User: My target is a Staphylococcus PTS EIIA type-2 domain-containing protein: MSHLFSKESVFVSNATSKEEVFAEVSEALIKSGVVKENFLEHVLEREKNYPTAISLANISKAYPNVAIPHTEPEFVNNTKIVPVKLTNSLVFQNMSSPHKDITVDFLFVILNADKASQVHLLSDLVAFFETQDKDALAEFFTLTDTDAIYDYLQANFKF

My starting nanobody is: EVQLVESGGGLVQPGGSLRLSCAASGRIDRDWIMAWFRQAPGQEREFVAGILLVLNVTLYADSVRGRFTNSRDNSKNTLYLQMNSLRAEDTAVYYCAAVGPGFYYISKKPSDYDYWGQGTLVTVSS

Modelled complex:
Amino acid sequence: MSHLFSKESVFVSNATSKEEVFAEVSEALIKSGVVKENFLEHVLEREKNYPTAISLANISKAYPNVAIPHTEPEFVNNTKIVPVKLTNSLVFQNMSSPHKDITVDFLFVILNADKASQVHLLSDLVAFFETQDKDALAEFFTLTDTDAIYDYLQANFKF
Amino acid sequence: EVQLVESGGGLVQPGGSLRLSCAASGRIDRDWIMAWFRQAPGQEREFVAGILLVLNVTLYADSVRGRFTNSRDNSKNTLYLQMNSLRAEDTAVYYCAAVGPGFYYISKKPSDYDYWGQGTLVTVSS
Repeated sequence: MSHLFSKESVFVSNATSKEEVFAEVSEALIKSGVVKENFLEHVLEREKNYPTAISLANISKAYPNVAIPHTEPEFVNNTKIVPVKLTNSLVFQNMSSPHKDITVDFLFVILNADKASQVHLLSDLVAFFETQDKDALAEFFTLTDTDAIYDYLQANFKF
Repeated sequence: EVQLVESGGGLVQPGGSLRLSCAASGRIDRDWIMAWFRQAPGQEREFVAGILLVLNVTLYADSVRGRFTNSRDNSKNTLYLQMNSLRAEDTAVYYCAAVGPGFYYISKKPSDYDYWGQGTLVTVSS
């Protein structure tokens, strides 16, 4: 599980739109070889057709809304979860009501390179949200230092 | 092996209500997606409603939003579709479908679902 996160794939972004942050993150992930060159167009298309923003209020009202952008395994080279702290709240569309806007403060980009292996990335991430100390995780979502974000996840994501 | 069995179909007047059930047997975990599709004669199967179990997120087709409610009873491994304010154009065979881990979004494409029930007929007629 500790191999799902890497220091080089944790971001804090000042982007002012979801398209801008997707481009910023995709460029870095392409350069490091974690995703293929065509990843950006496919993650953008997937988000447009199947929005990924969700409320975590069912777990704790102190948690921000998040998005879990992803695309097909054929565009991914390495299985990872990529945390992205947003310093500006960004407008996404709500997963359960795609015609409605929702603002998010954090992304978890889900990279699954091998659909056949059937790793439980999303359910493990949600279990992590459900089982963490509520105050500690709420504070985690406010971190703006990539090393601090990485260190918290590496120490506490035990799936 | 997962098996899905739909029930609750029937004849109803316009404006009426029906509740469909989809009983699942076998292993269905919280990281599965369950959905309802429907097929009118001469038409392709179309998405009606779906649920991503781990997030308790539901998605509805535009044509049914506000009239249909998707819900799940975790203790009985059963998906429900409450259909209110039924219209003639809701007449179709309704299918329950499911797909296991690896999907992180509620797909509207029938080809993305691995398991299907036999269907239950809903007829809306005066």

How does it sit?

Model: All structures and binding effects here come from computation, not experiment. Numbering is sequential along each chain, not by antibody convention.

The binder's CDR2 covers a hydrophobic target patch including Ile54, Met95, Leu122 and Val126. In CDR3, Tyr104 lies against target His70, Ile110 and Leu122, and Tyr105 against Arg46 and Tyr50. In CDR1, Asp31 hydrogen-bonds to target His120, and Arg30 pairs with Glu130.

User: What does mutating binder Val54 to Leu do?

Model: It is predicted to be harmless, and the baseline stays. Both side chains at this CDR2 position meet target Leu122, Ser123 and Val126, so the extra carbon finds no new partner.

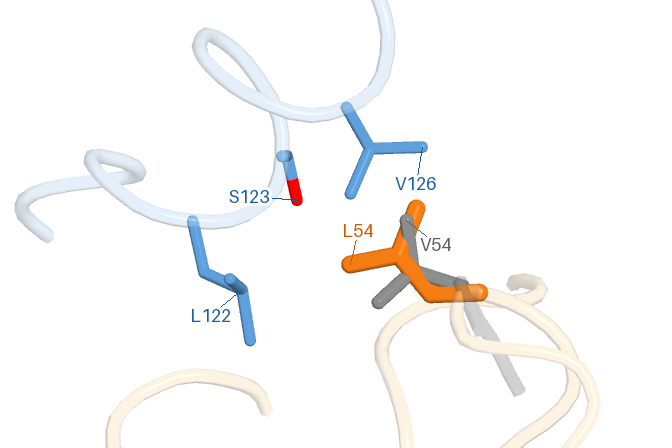
Val54 to Leu beside target Leu122, Ser123 and Val126, with the old side chain gray, the new one orange and target residues blue. Only one of the repeated predictions is pictured each time, with dashes for its possible hydrogen bonds; some don't hold up in repeat predictions, and the text doesn't count them.

User: And Gly102 to Tyr?

Model: This mutant ranks better and becomes the baseline. Glycine's backbone hydrogen bond to target Gln118 gives way to a ring resting against Pro73, Asn112 and Lys115. Nearby in CDR3, Tyr104 and Tyr105 gain hydrogen bonds to target His70. The added contact probably outweighs losses that include binder Arg30's salt bridge.

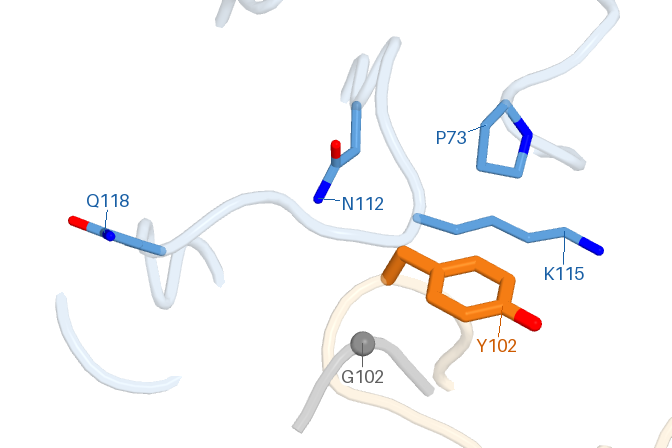
Gly102 to Tyr with target Pro73, Asn112, Lys115 and Gln118.

User: What about Leu59 to Asp, Tyr105 to Asn and Lys108 to Gln?

Model: Predicted affinity is about the same, so none is kept. Position 59 leaves target Ser96 and Pro98, and position 108 loses its backbone hydrogen bond to Tyr50. Binder Asn105 covers less surface than tyrosine but hydrogen-bonds to target Tyr50, Pro51 and His70, which may compensate.

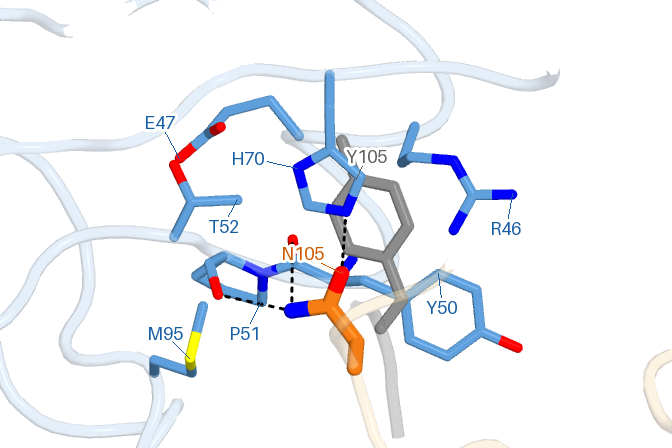
Tyr105 to Asn near target Arg46, Tyr50, Pro51 and His70.

User: Phe103 to Leu, Tyr105 to Ile and Lys109 to Leu?

Model: Together these CDR3 mutations are predicted to improve binding, and all carry forward. Ile105 retains target Arg46, Tyr50 and His70 without tyrosine's hydrogen bond. Leu103 only grazes the target where phenylalanine met Arg46 and Glu72, and position 109 stays peripheral. The contacts don't explain the gain.

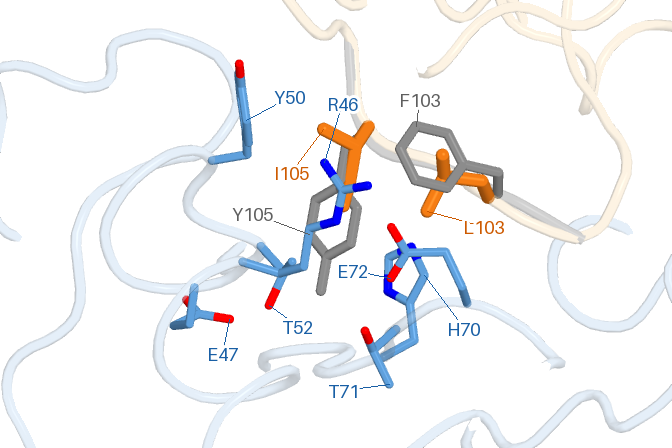
Tyr105 to Ile and Phe103 to Leu near target Arg46, Tyr50, His70 and Glu72.

User: How about Asp29 to Arg, Tyr104 to Asp and Leu109 to Thr?

Model: The mutant ranks far worse. Asp104 still reaches target His70 and Leu122, but loses Ile110 and tyrosine's hydrogen bond to the Leu122 backbone. Binder Arg29 leans more on target His120, while position 109 remains marginal. Putting a charge in the ring's largely hydrophobic site is a plausible cause, though not isolated.

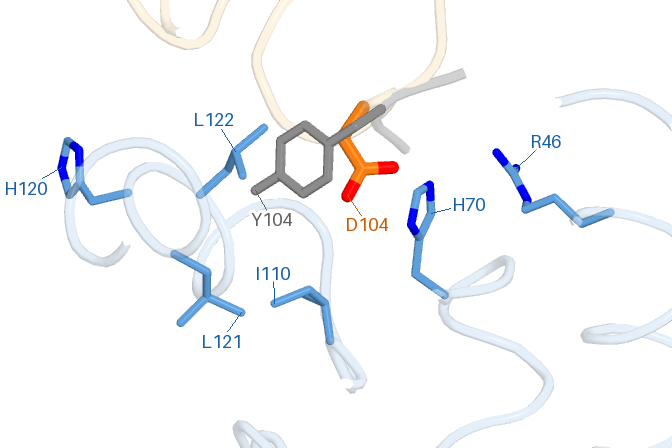
Tyr104 to Asp among target His70, Ile110 and Leu122.

User: Pro101 to Thr?

Model: Predicted affinity decreases sharply. Proline rests on target His120, whereas threonine finds no lasting partner. Further along CDR3, Ile105 loses target His70 and Ser107 its hydrogen bond to Tyr50, suggesting that proline's rigidity shapes the loop.

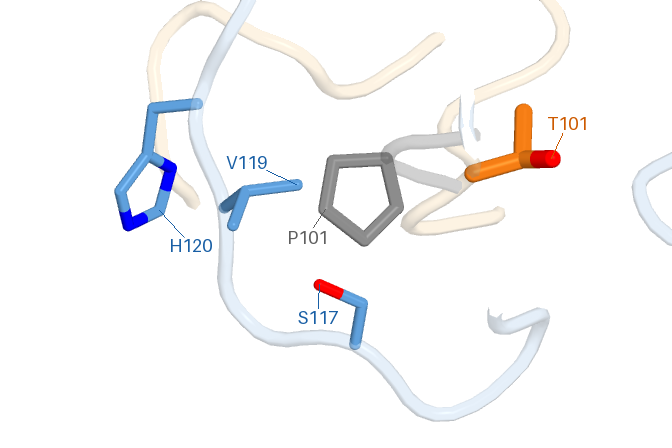
Pro101 to Thr near target Ser117, Val119 and His120.

User: What happens with Ile33 to Val, Val54 to Leu and Lys108 to Tyr?

Model: This mutant outperforms the baseline in silico and replaces it. Tyr108 lies against target Tyr50, where lysine made a backbone hydrogen bond. Leu54 keeps valine's partners, and CDR1 position 33 stays off the interface. Since Leu54 alone was neutral earlier, the aromatic contact may explain the gain, but Val33 could contribute too.

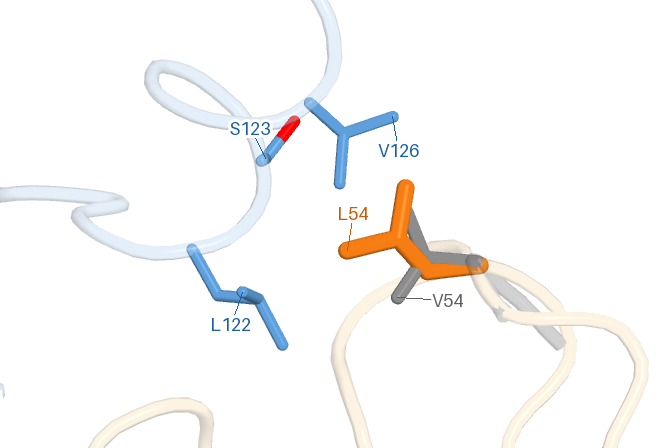
Val54 to Leu against target Leu122, Ser123 and Val126.

User: Asp31 to Arg, Leu55 to Phe and Tyr104 to Asn?

Model: The combination is predicted to be very harmful. In the baseline, these positions engage target His120, the Met95 patch and His70, respectively. The mutant cannot be placed reliably, so its contacts are unknown and no single mutation can be blamed.

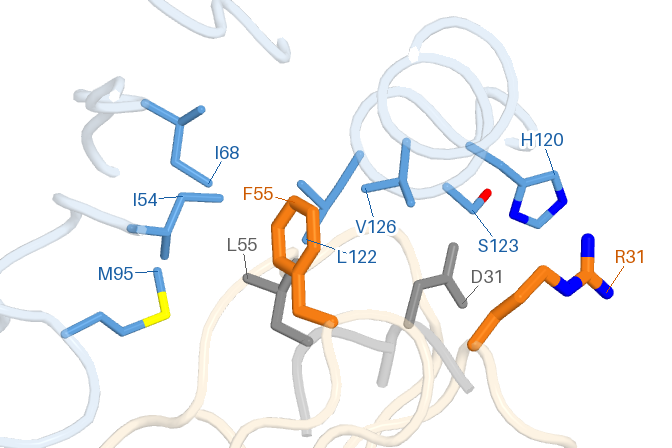
Leu55 to Phe and Asp31 to Arg with target Ile54, Met95, His120 and Leu122.

User: And Ser107 to Asp?

Model: It ranks far worse. This CDR3 serine nestles against target Tyr50 and hydrogen-bonds to it, while aspartate holds no stable contact. The site seems to prefer a neutral hydroxyl to a carboxylate, which is costly to strip of water.

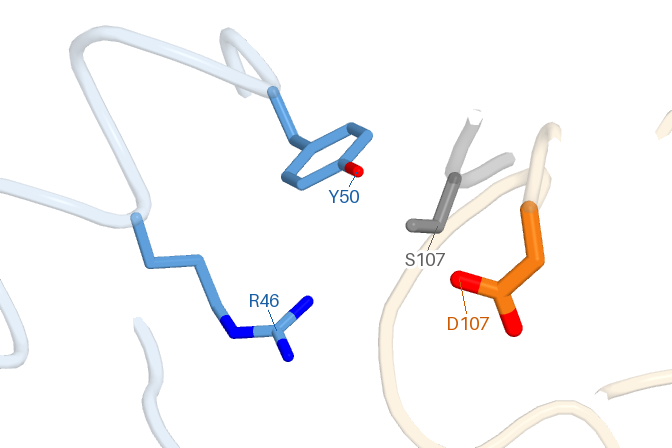
Ser107 to Asp near target Arg46 and Tyr50.

User: Ser107 to Thr, Leu109 to Glu and Asp112 to Trp?

Model: These are predicted to impair binding. Thr107 preserves the hydrogen bond to target Tyr50, which position 109 still only brushes. Binder Trp112 lies across target Arg46 and Glu72 but gives up aspartate's salt bridge to Arg46, a possible source of the decline.

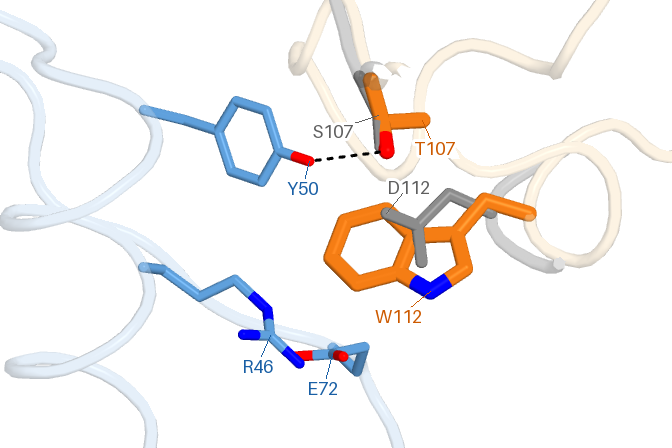
Asp112 to Trp and Ser107 to Thr with target Arg46, Tyr50 and Glu72.

User: What of Leu55 to Val, Ser107 to Asp and Asp112 to Ser?

Model: The mutant underperforms badly in silico. The shorter Val55 only skims target Ile54, Met95 and Leu122, and Ser112 loses the Arg46 salt bridge. Binder Asp107 now pairs with target Arg46 and retains Tyr50, yet it was harmful alone, so any of these mutations may contribute.

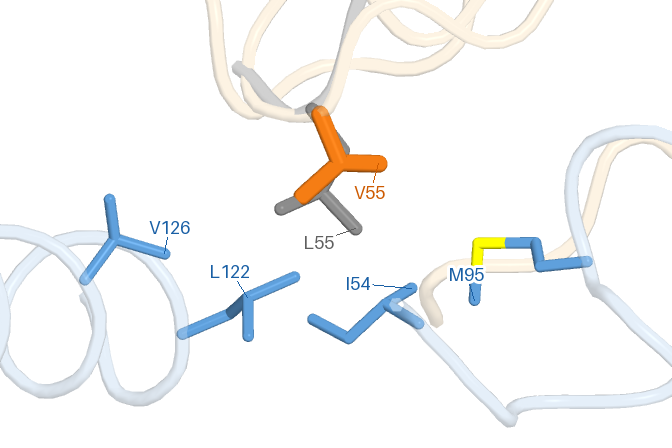
Leu55 to Val beside target Ile54, Met95, Leu122 and Val126.

User: Tyr102 to Pro, Tyr104 to Phe and Ile105 to Tyr?

Model: Predicted affinity decreases greatly. Pro102 loses target Pro73 and Asn112. Phe104 fills the hydrophobic site but lacks the hydroxyl that bonded to target Leu122's backbone. Tyr105 gains a hydrogen bond to target Arg46, while binder Asp112 loses its salt bridge there. These effects cannot be separated.

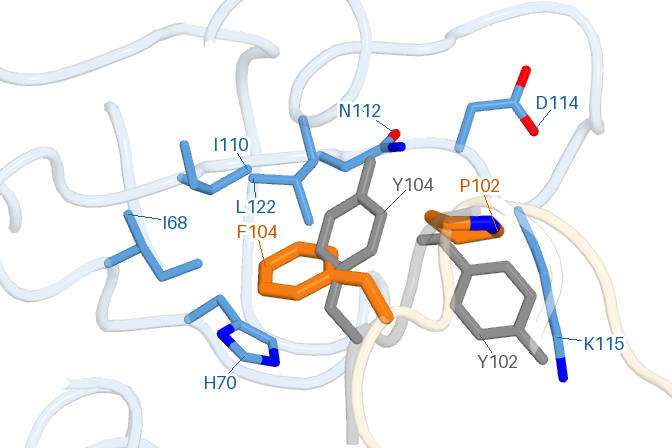
Tyr104 to Phe and Tyr102 to Pro with target His70, Asn112, Lys115 and Leu122.

User: Asp31 to Val, Ile105 to Val and Tyr108 to Leu?

Model: This set ranks far worse. Val31 loses target His120 and Ser123, Val105 shifts from target Arg46 toward Thr52 and His70, and Leu108 meets target Tyr50 without an aromatic ring. The missing CDR1 hydrogen bond may be part of the cost.

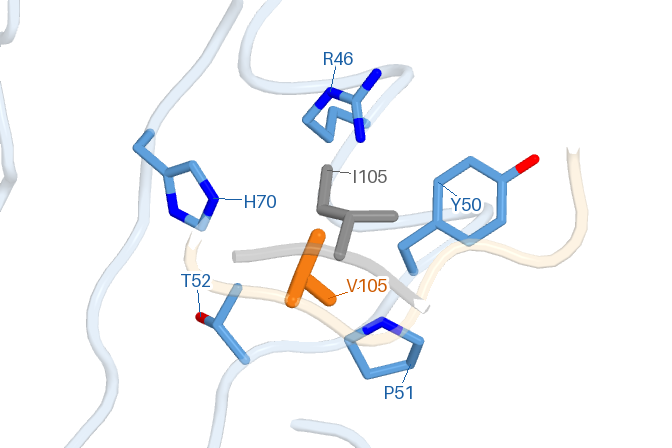
Ile105 to Val near target Arg46, Tyr50, Thr52 and His70.

User: How does Leu59 to Val fare?

Model: It is predicted to be harmful. Valine no longer reaches from CDR2 to target Ser96 and Pro98. Aspartate also lost those contacts in an earlier, neutral combination, so either its companion mutations compensated or reach is not the whole explanation.

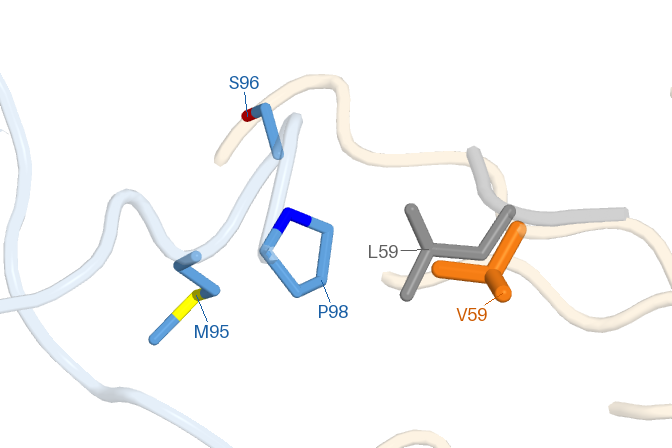
Leu59 to Val beside target Met95, Ser96 and Pro98.

User: Tyr104 to Asn, Tyr108 to Asn and Asp112 to Arg?

Model: They are predicted to impair binding severely. Asn104 keeps the backbone hydrogen bond to target His70 but loses the ring contact and the bond to Leu122. Asn108 trades packing for a hydrogen bond with target Tyr50. Arg112 pairs with target Glu72 but sits near positive Arg46. Lost aromatic surface and repulsion may both matter.

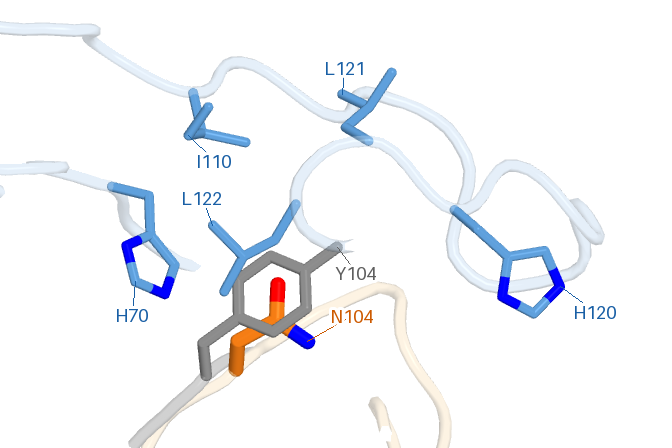
Tyr104 to Asn among target His70, Ile110 and Leu122.

User: Which design is best overall?

Model: The one carrying Val33, Leu54, Tyr102, Leu103, Ile105, Tyr108 and Leu109, which ranks far better than the start and has a confidently predicted interface: EVQLVESGGGLVQPGGSLRLSCAASGRIDRDWVMAWFRQAPGQEREFVAGILLLLNVTLYADSVRGRFTNSRDNSKNTLYLQMNSLRAEDTAVYYCAAVGPYLYIISYLPSDYDYWGQGTLVTVSS

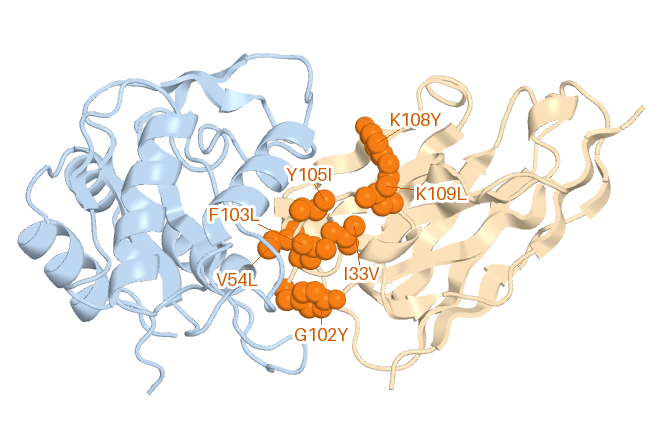
The final complex, with the target pale blue, the binder pale orange and changed side chains as orange spheres.

User: What does this target want from a binder?

Model: The clearest predictions, from single mutations, favor rigid Pro101, aromatic Tyr102 against target Pro73, Asn112 and Lys115, small neutral Ser107 beside target Tyr50, and leucine over valine at binder position 59.

Less directly, combined mutations favor Tyr104 between target His70 and Leu122, Ile105 and Tyr108 around target Tyr50, and Leu55 on the target's Met95 patch. They also favor binder Asp31 and Asp112, facing target His120 and Arg46 respectively.

The predictions argue against small polar residues at binder position 104, aspartate at 107, valine at 55 or 59, and giving up Pro101 or either of those acidic side chains.